# Side-chain replacements in a minibinder against GlcG

The target is GlcG, a Glc operon protein from Pseudomonadota. Its binding site combines a leucine-rich hydrophobic patch with loops that expose backbone groups for hydrogen bonding.

Target sequence: MNQRPCLSDPDVQAMAQAARAFARQQRWAVTVAIVDDGGHLLHLQRLEDASPMSVEMATAKARTAALTRRPTQFYEELILGQGRLSFLATPMTGLLEGGLPIRIGDTVVGAIAVSGVTSAQDTQVAQAGIDALNRD

Starting design, a helical minibinder of 93 residues: SAEAAAVAAALREYRRVVGDTQRFLRRSRNPVDRRAAEPLLLELYNAAGVLSNGMRHPDPKERQEALDQAISTVEKVDPLLRSLEALARARAQ

Predicted complex (target, then binder):
Amino acid sequence: MNQRPCLSDPDVQAMAQAARAFARQQRWAVTVAIVDDGGHLLHLQRLEDASPMSVEMATAKARTAALTRRPTQFYEELILGQGRLSFLATPMTGLLEGGLPIRIGDTVVGAIAVSGVTSAQDTQVAQAGIDALNRD
Amino acid sequence: SAEAAAVAAALREYRRVVGDTQRFLRRSRNPVDRRAAEPLLLELYNAAGVLSNGMRHPDPKERQEALDQAISTVEKVDPLLRSLEALARARAQ
Repeated sequence: MNQRPCLSDPDVQAMAQAARAFARQQRWAVTVAIVDDGGHLLHLQRLEDASPMSVEMATAKARTAALTRRPTQFYEELILGQGRLSFLATPMTGLLEGGLPIRIGDTVVGAIAVSGVTSAQDTQVAQAGIDALNRD
Repeated sequence: SAEAAAVAAALREYRRVVGDTQRFLRRSRNPVDRRAAEPLLLELYNAAGVLSNGMRHPDPKERQEALDQAISTVEKVDPLLRSLEALARARAQ
């Protein structure tokens, strides 16, 4: 039987608050999703003025990052940058940049994803959430 | 203005590629082709949301970044859709 770290409720709240605070500072209207290591939802919030579509996109990106253990940018680059069309026919969704796995050591314990602004900006908001986990 | 003209041009290309993608989905009989095209349509819808949100930003640099990403998304999806259309035509022969 292996012991694994996992996200606590305070961990999730700290990340969500930091991501929201960063997006508000930039005046970015986004949705933030956080999932566990099985891709199951722990937090979802659409900030004021974020597109309703961003809810579905953030949720899908978070799940994909958790289950594949990779930033979703990896898959976006394979499909849009390299033309690997076969990835479009898989059951995976949320293949856009903006989803990041959450790691403690070498272990992926969940993922955070953001949607609503540019892919680079989505990733910056997600990273701000991850950075809050590492502060204390 | 130059910004409004650039947005209008981007929206024209966006509408063309969305319409082509929707038409492909409507006419496709092969579930693999439909499954491959659905993510492309979602990418395009997401790009419209990014553009709409970004154009409300007071900083013109932020507005330009949103516009550039919307243009880039359309430019990347368009040839992928053409490839899917070509594959579907080859299967029908």

All structures and outcomes described here are computational predictions, untested by experiment.

The binder meets GlcG through its second and third helices and the loop between them. Helix 2 runs from target Leu88 past Leu96 to Gly116 and Asp49, the loop lies beside target Gln26 and Arg27, and helix 3 returns past target Gln121 and Thr118 to Leu85. Each candidate is made from the working design, the best so far, and is ranked against it.

## Helix 3 beside target Thr118 and Ser119

The first candidate, Q69R, ranks far lower than the starting design. Binder Gln69 rests against target Thr118 and Ser119, hydrogen bonding to both the backbone and the side chain of the serine. With arginine, the binder cannot be placed reliably on the target. The longer, charged side chain may be a poor fit for such a close approach.

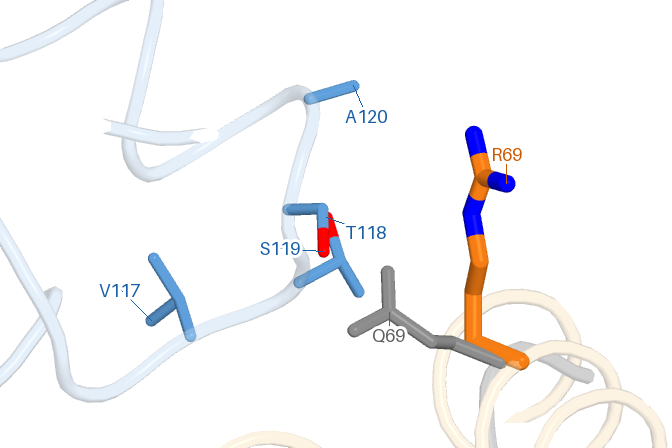
Q69R beside target Val117, Thr118, Ser119 and Ala120, with the old side chain in gray, the new one in orange and target residues in blue. Here and below, any dashes link polar atoms that lie close in one sampled model; some don't hold up in repeat predictions, and the text doesn't count them.

Q69H leaves the ranking about where it was. Histidine still lies against target Thr118 but gives up the contacts with Ser119. Those hydrogen bonds therefore seem dispensable, which suggests that arginine suffers from its length or charge. The working design keeps Gln69.

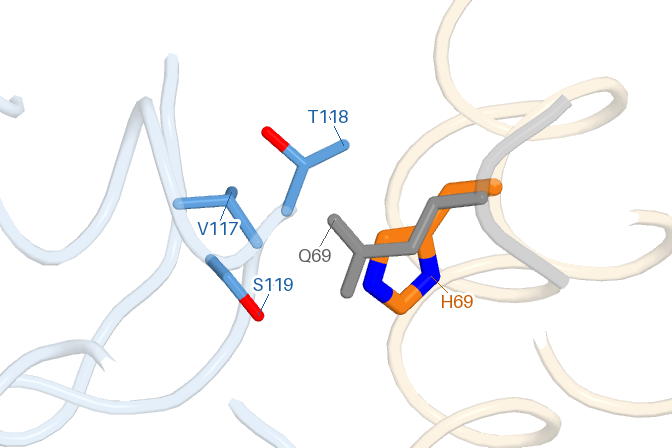
Q69H with target Val117, Thr118 and Ser119.

## The end of helix 2 and the connecting loop

H57N is expected to hurt. In the binder's connecting loop, His57 hydrogen bonds to the backbone of target Gln26 and leans on Arg27. Asparagine can also donate a hydrogen bond, but this candidate has no dependable docked structure. The reach and flat surface of the histidine ring may both matter.

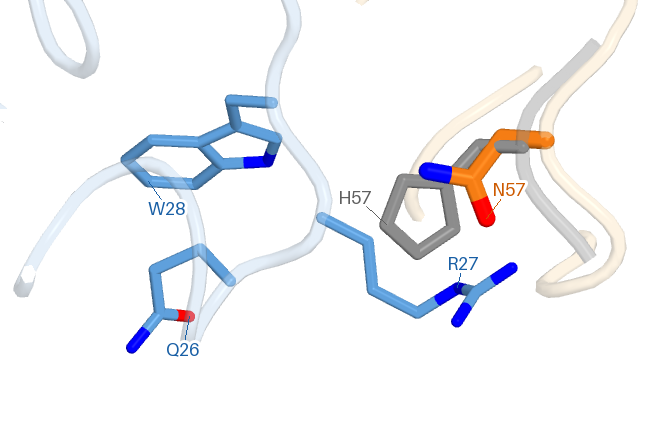
H57N with target Gln26, Arg27 and Trp28.

With V50E, the design ranks much lower. Binder Val50, on helix 2, sits against target Val117 and Thr118, and glutamate leaves the binding mode uncertain. A likely reason is the cost of stripping water from a carboxylate to fit it where a small hydrophobic group belongs.

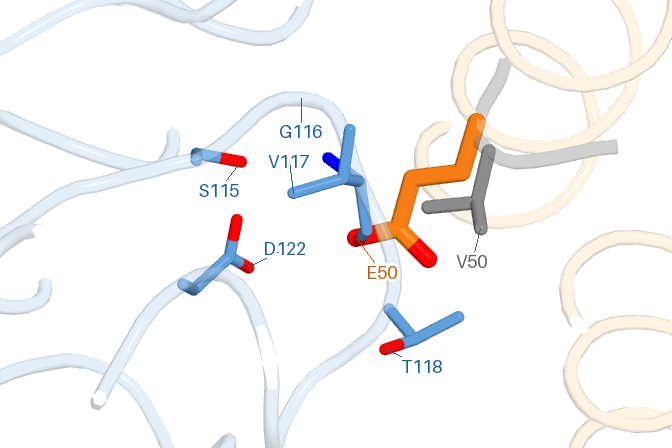
V50E with target Ser115, Gly116, Val117, Thr118 and Asp122.

The paired replacement R56N+H57F ranks far below the working design. Binder Arg56 normally extends from the end of helix 2 to the backbone of target Asp49. Asparagine is much shorter, and phenylalanine keeps a ring at position 57 but cannot hydrogen bond to target Gln26. No reliable complex emerges, and either change could be responsible.

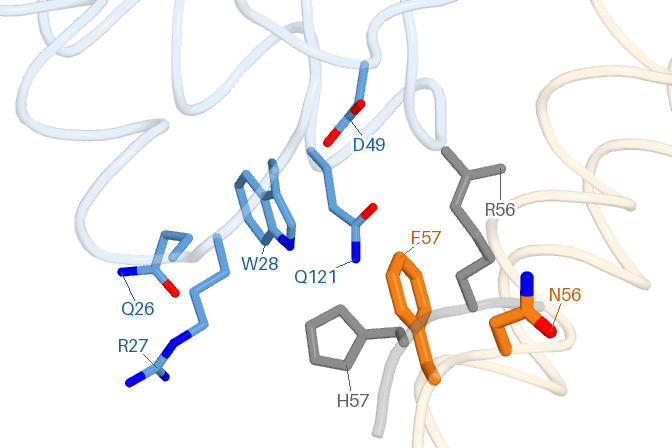
R56N+H57F with target Gln26, Arg27, Trp28 and Asp49.

N53E+H57E is expected to hurt greatly. Binder Asn53, on helix 2, hydrogen bonds to the backbone of target Gly116, much as His57 does to Gln26. A charged glutamate side chain cannot donate to a backbone carbonyl, which may be why the binder's placement becomes unclear. The contributions of the two replacements cannot be separated here.

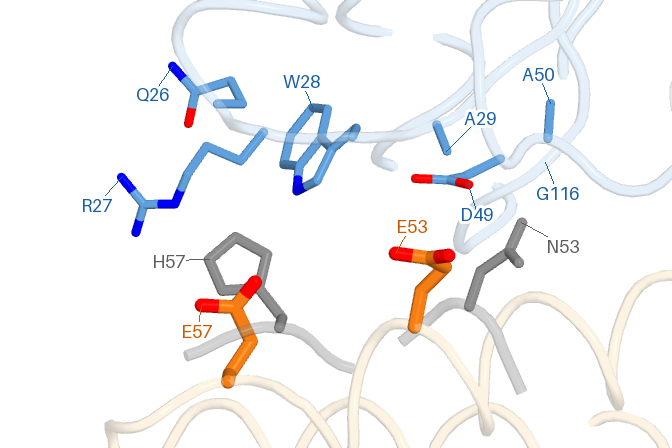
N53E+H57E with target Gln26, Arg27, Ala29, Asp49 and Gly116.

On its own, H57D ranks far lower. An acid might seem a natural partner for target Arg27, but the prediction supports no definite arrangement in place of the histidine contacts. Aspartate fares worse than the similarly sized asparagine, which points to a penalty for negative charge or for losing the donor to target Gln26.

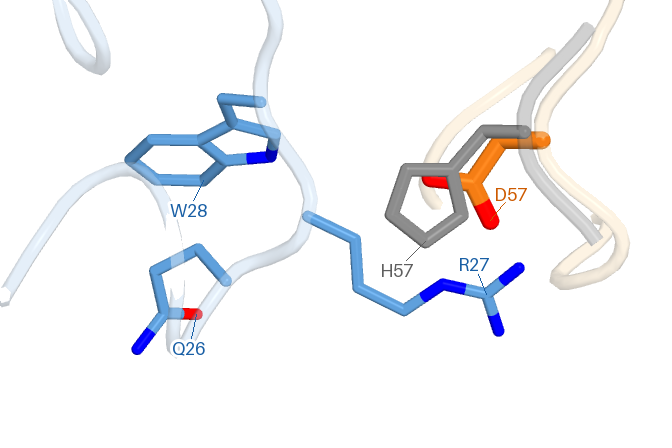
H57D with target Gln26, Arg27 and Trp28.

## Both helices along the target's surface

Combining N53M+Q69L gives a much lower rank. Both binder amides become hydrophobic side chains, unable to make the earlier hydrogen bonds to target Gly116 and Ser119, and the docking is no longer trustworthy. Covering polar groups without supplying partners is a plausible cost, though it cannot be assigned to either position.

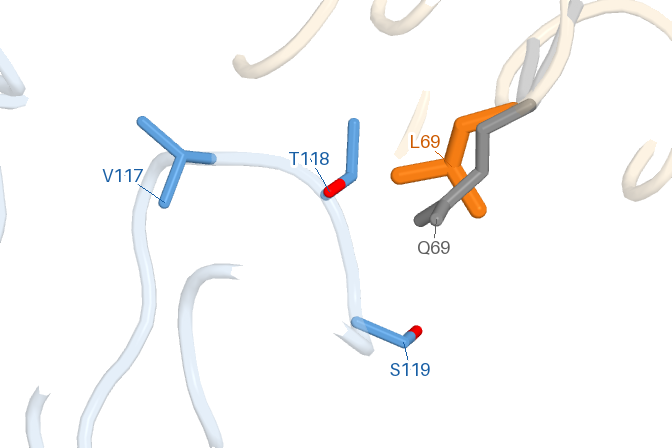
Q69L, with the candidate superimposed on the earlier design's pose, beside target Val117, Thr118 and Ser119.

R56I+L87Y is expected to hurt severely. Isoleucine cannot reproduce the bond from binder Arg56 to the backbone of target Asp49. Binder Leu87, near the end of helix 3, only grazes target Leu85, and without a credible complex the effect of a larger tyrosine there is unknown. The starting sequence remains the working design.

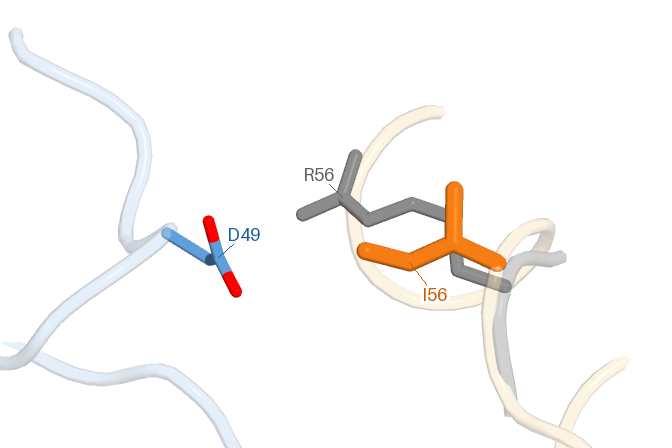
R56I with target Asp49.

## Helix 2 beside target Leu88

The candidate carrying P39Q ranks higher. Binder Pro39 touches target Leu88, and glutamine preserves that contact while adding a hydrogen bond to the backbone of Met92. Elsewhere, binder Arg35 gains a bond to the backbone of target Ala89, and binder Leu80 meets target Gly83. The benefit may come from these additions, from relieving the constraint that proline places on a helix, or from both. P39Q is carried into the working design.

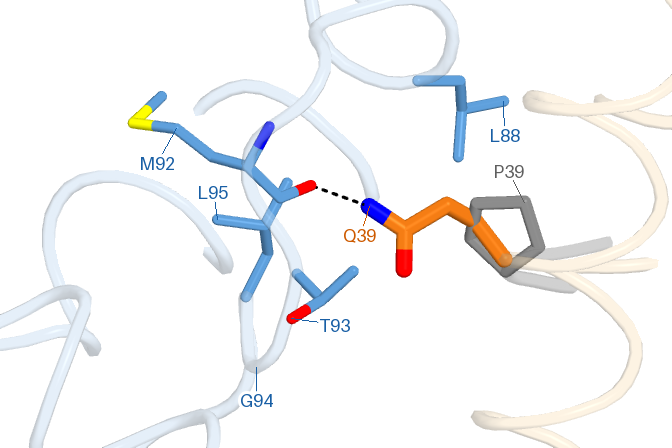
P39Q with target Leu88, Met92, Thr93, Gly94 and Leu95.

## Around the turn between helices 2 and 3

A66E ranks far lower than the new working design. Binder Ala66, on helix 3, makes only glancing contact with target Thr118. Glutamate reaches Val117 and hydrogen bonds to the Thr118 backbone, while binder Gln69 loses its bond to the backbone of target Ser119. Since Q69H tolerates that loss, crowding or partial burial of the charge is the likelier explanation. Added contacts do not necessarily make a better design.

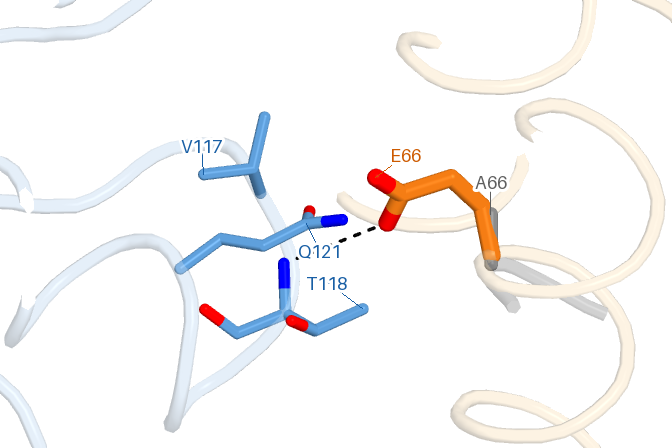
A66E with target Val117, Thr118 and Gln121.

As a single replacement, H57E is expected to hurt badly. The histidine contacts with target Gln26 and Arg27 give way to a poorly defined complex. Glutamate reaches farther than aspartate yet fares similarly, so short reach alone seems not to explain the trouble with acids here.

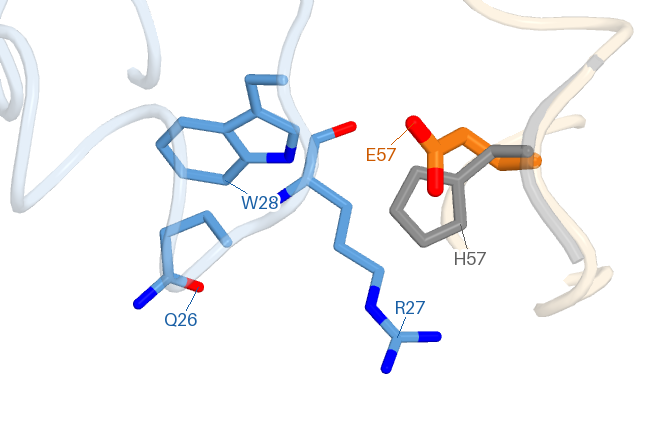
H57E with target Gln26, Arg27 and Trp28.

A much lower rank follows from N53L. In the current working design, binder Asn53 bridges the backbones of target Ala29 and Gly116. Leucine is similar in size but has no polar group, and the binder finds no convincing position. This suggests that the site depends on the amide's hydrogen bonds, consistent with the earlier pairs containing glutamate or methionine here.

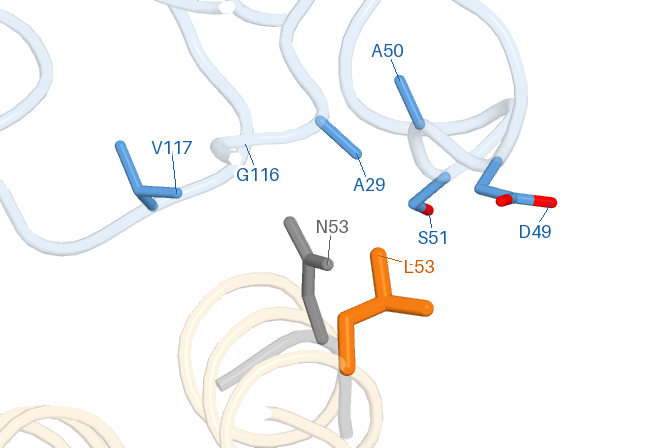
N53L with target Ala29, Asp49, Ala50, Ser51, Gly116 and Val117.

R56M puts the candidate far below the working design. Methionine is long and flexible like arginine, but it loses the hydrogen bond to the backbone of target Asp49 and makes no lasting contact in exchange. Arginine's guanidinium group appears to be what counts, and its loss may also contribute to the results for the pairs containing R56N and R56I.

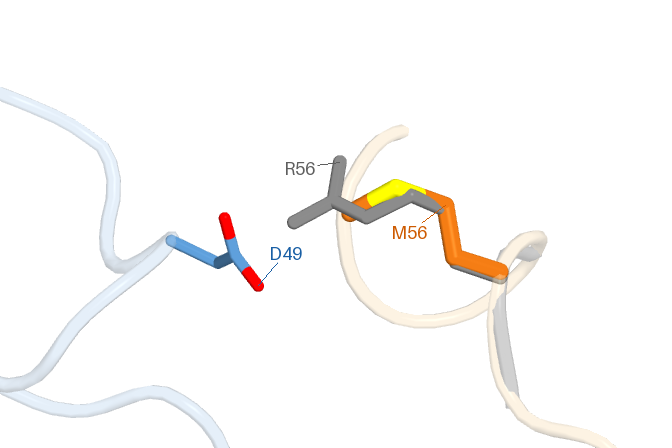
R56M with target Asp49.

Together, E62Q+Q69R rank lower. On helix 3, binder Gln62 retains the glutamate's hydrogen bonds to target Trp28 and Gln121 but no longer packs against the tryptophan. Binder Arg69 touches target Thr118 and lacks the glutamine's bonds to Ser119. The earlier result for Q69R makes arginine the more likely cause, although the contacts do not explain why the drop is smaller this time.

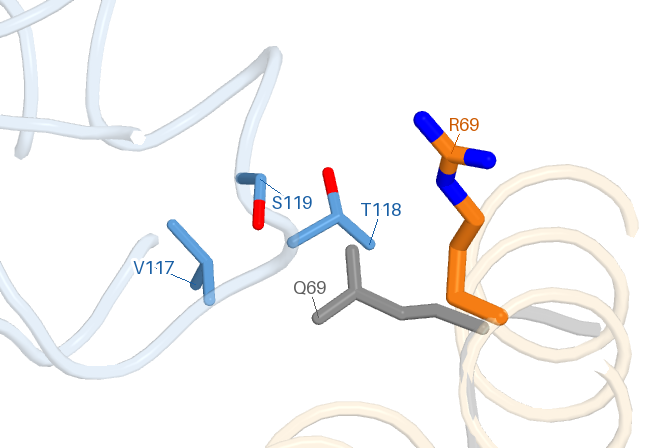
Q69R with target Val117, Thr118 and Ser119.

## Helix 2 at the leucine patch and its adjoining loop

R35Y is expected to hurt. Binder Arg35, early in helix 2, lies against target Ala89 and Thr90 and bonds to the Ala89 backbone. Tyrosine spreads across target Leu88 through Pro91 and bonds instead to the backbones of Thr90 and Met92. This broader footprint does not account for the lower rank, though the loss of positive charge may play a part.

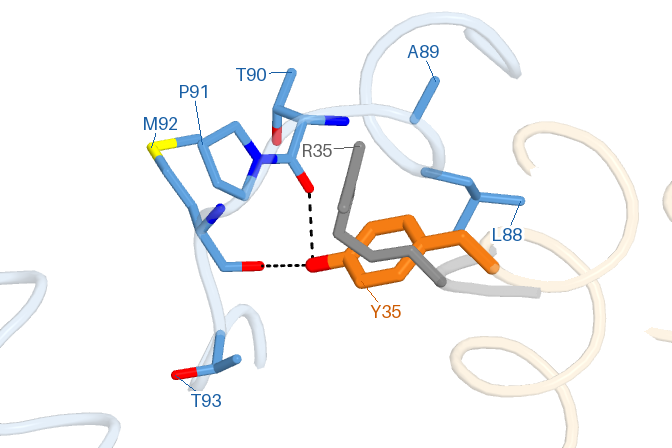
R35Y with target Leu88, Ala89, Thr90, Pro91 and Met92.

With Q39R+E43I, the design ranks far higher. Binder Arg39 keeps the glutamine's contact with target Leu88 and its bond to the Met92 backbone, and adds bonds to the backbones of Leu88 and Thr90. A guanidinium group is well suited to gathering neighbouring carbonyls in this way. One helical turn along, Ile43 retains the glutamate's contact with target Leu96 and also reaches target Leu80, putting a hydrophobic side chain where a charge had faced leucine. Either replacement could supply the gain, and neither is tested alone. Both enter the working design.

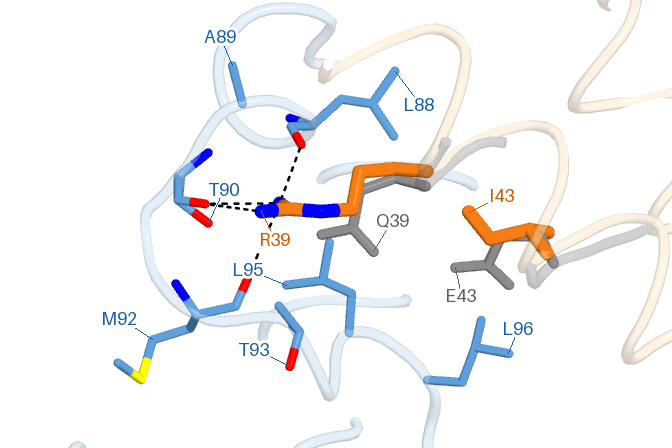
Q39R+E43I with target Leu88, Thr90, Met92 and Leu96.

In this background, R35K is expected neither to help nor to hurt. Lysine stays against target Ala89 but drops the arginine's hydrogen bond to its backbone. That bond seems to add little here, and the contrast with tyrosine fits a preference for a flexible, positive side chain. The working design retains Arg35.

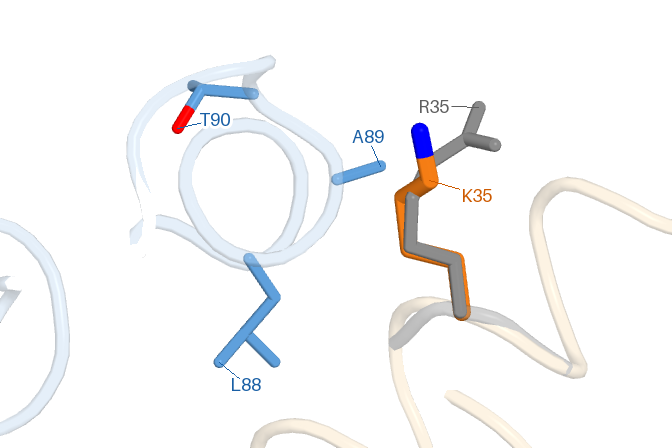
R35K with target Leu88, Ala89 and Thr90.

## Helix 3 beside target Trp28 and Gln121

E62Q alone ranks about level with the working design. Like glutamate, glutamine hydrogen bonds to target Trp28 and Gln121 and rests on the tryptophan, although binder Gln69 loses its packing against target Ser119. The negative charge thus appears unnecessary, which adds to the case against Q69R in the earlier pair. Glu62 is kept.

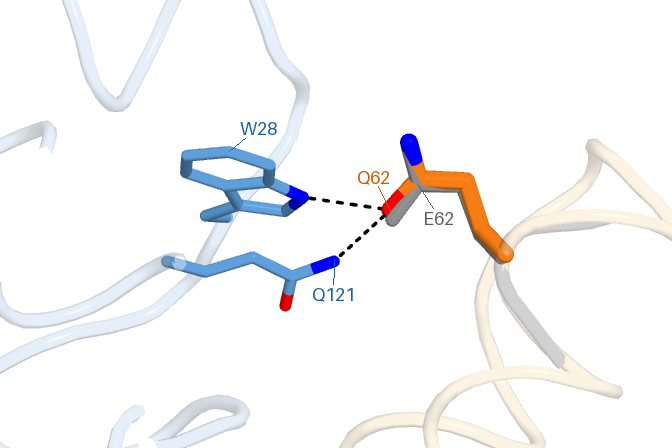
E62Q with target Trp28 and Gln121.

## The interface as a whole

The best design overall is the Q39R+E43I candidate, which differs from the start by P39R+E43I. It ranks far higher than the starting design, and its interface is predicted with confidence.

Final sequence: SAEAAAVAAALREYRRVVGDTQRFLRRSRNPVDRRAAERLLLILYNAAGVLSNGMRHPDPKERQEALDQAISTVEKVDPLLRSLEALARARAQ

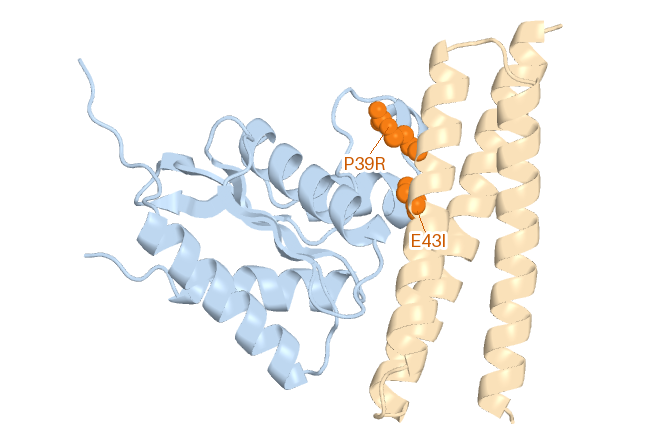
The whole final complex, with the target in pale blue, the binder in pale orange and the side chains changed by P39R+E43I as orange spheres.

The predictions favor a binder that supplies hydrogen bonds to the exposed backbone of GlcG and covers its leucines with hydrophobic side chains. On helix 2, the preferred combination is Arg39, facing the target backbone from Leu88 to Met92, with Ile43 against target Leu80 and Leu96. Farther along, predicted binding relies on a compact hydrophobic Val50, the amide of Asn53, the guanidinium of Arg56 and the polar ring of His57. Every single replacement tried at these four binder positions ranks lower.

Other binder positions allow some choice: arginine or lysine at 35, glutamate or glutamine at 62, and glutamine or histidine at 69. The predictions disfavor acids at 50, 57 and 66, the last of which does better as a small alanine. They also argue against nonpolar side chains at 53 and 56, asparagine at 57, arginine at 69 and tyrosine at 35, even though that tyrosine touches more of the target.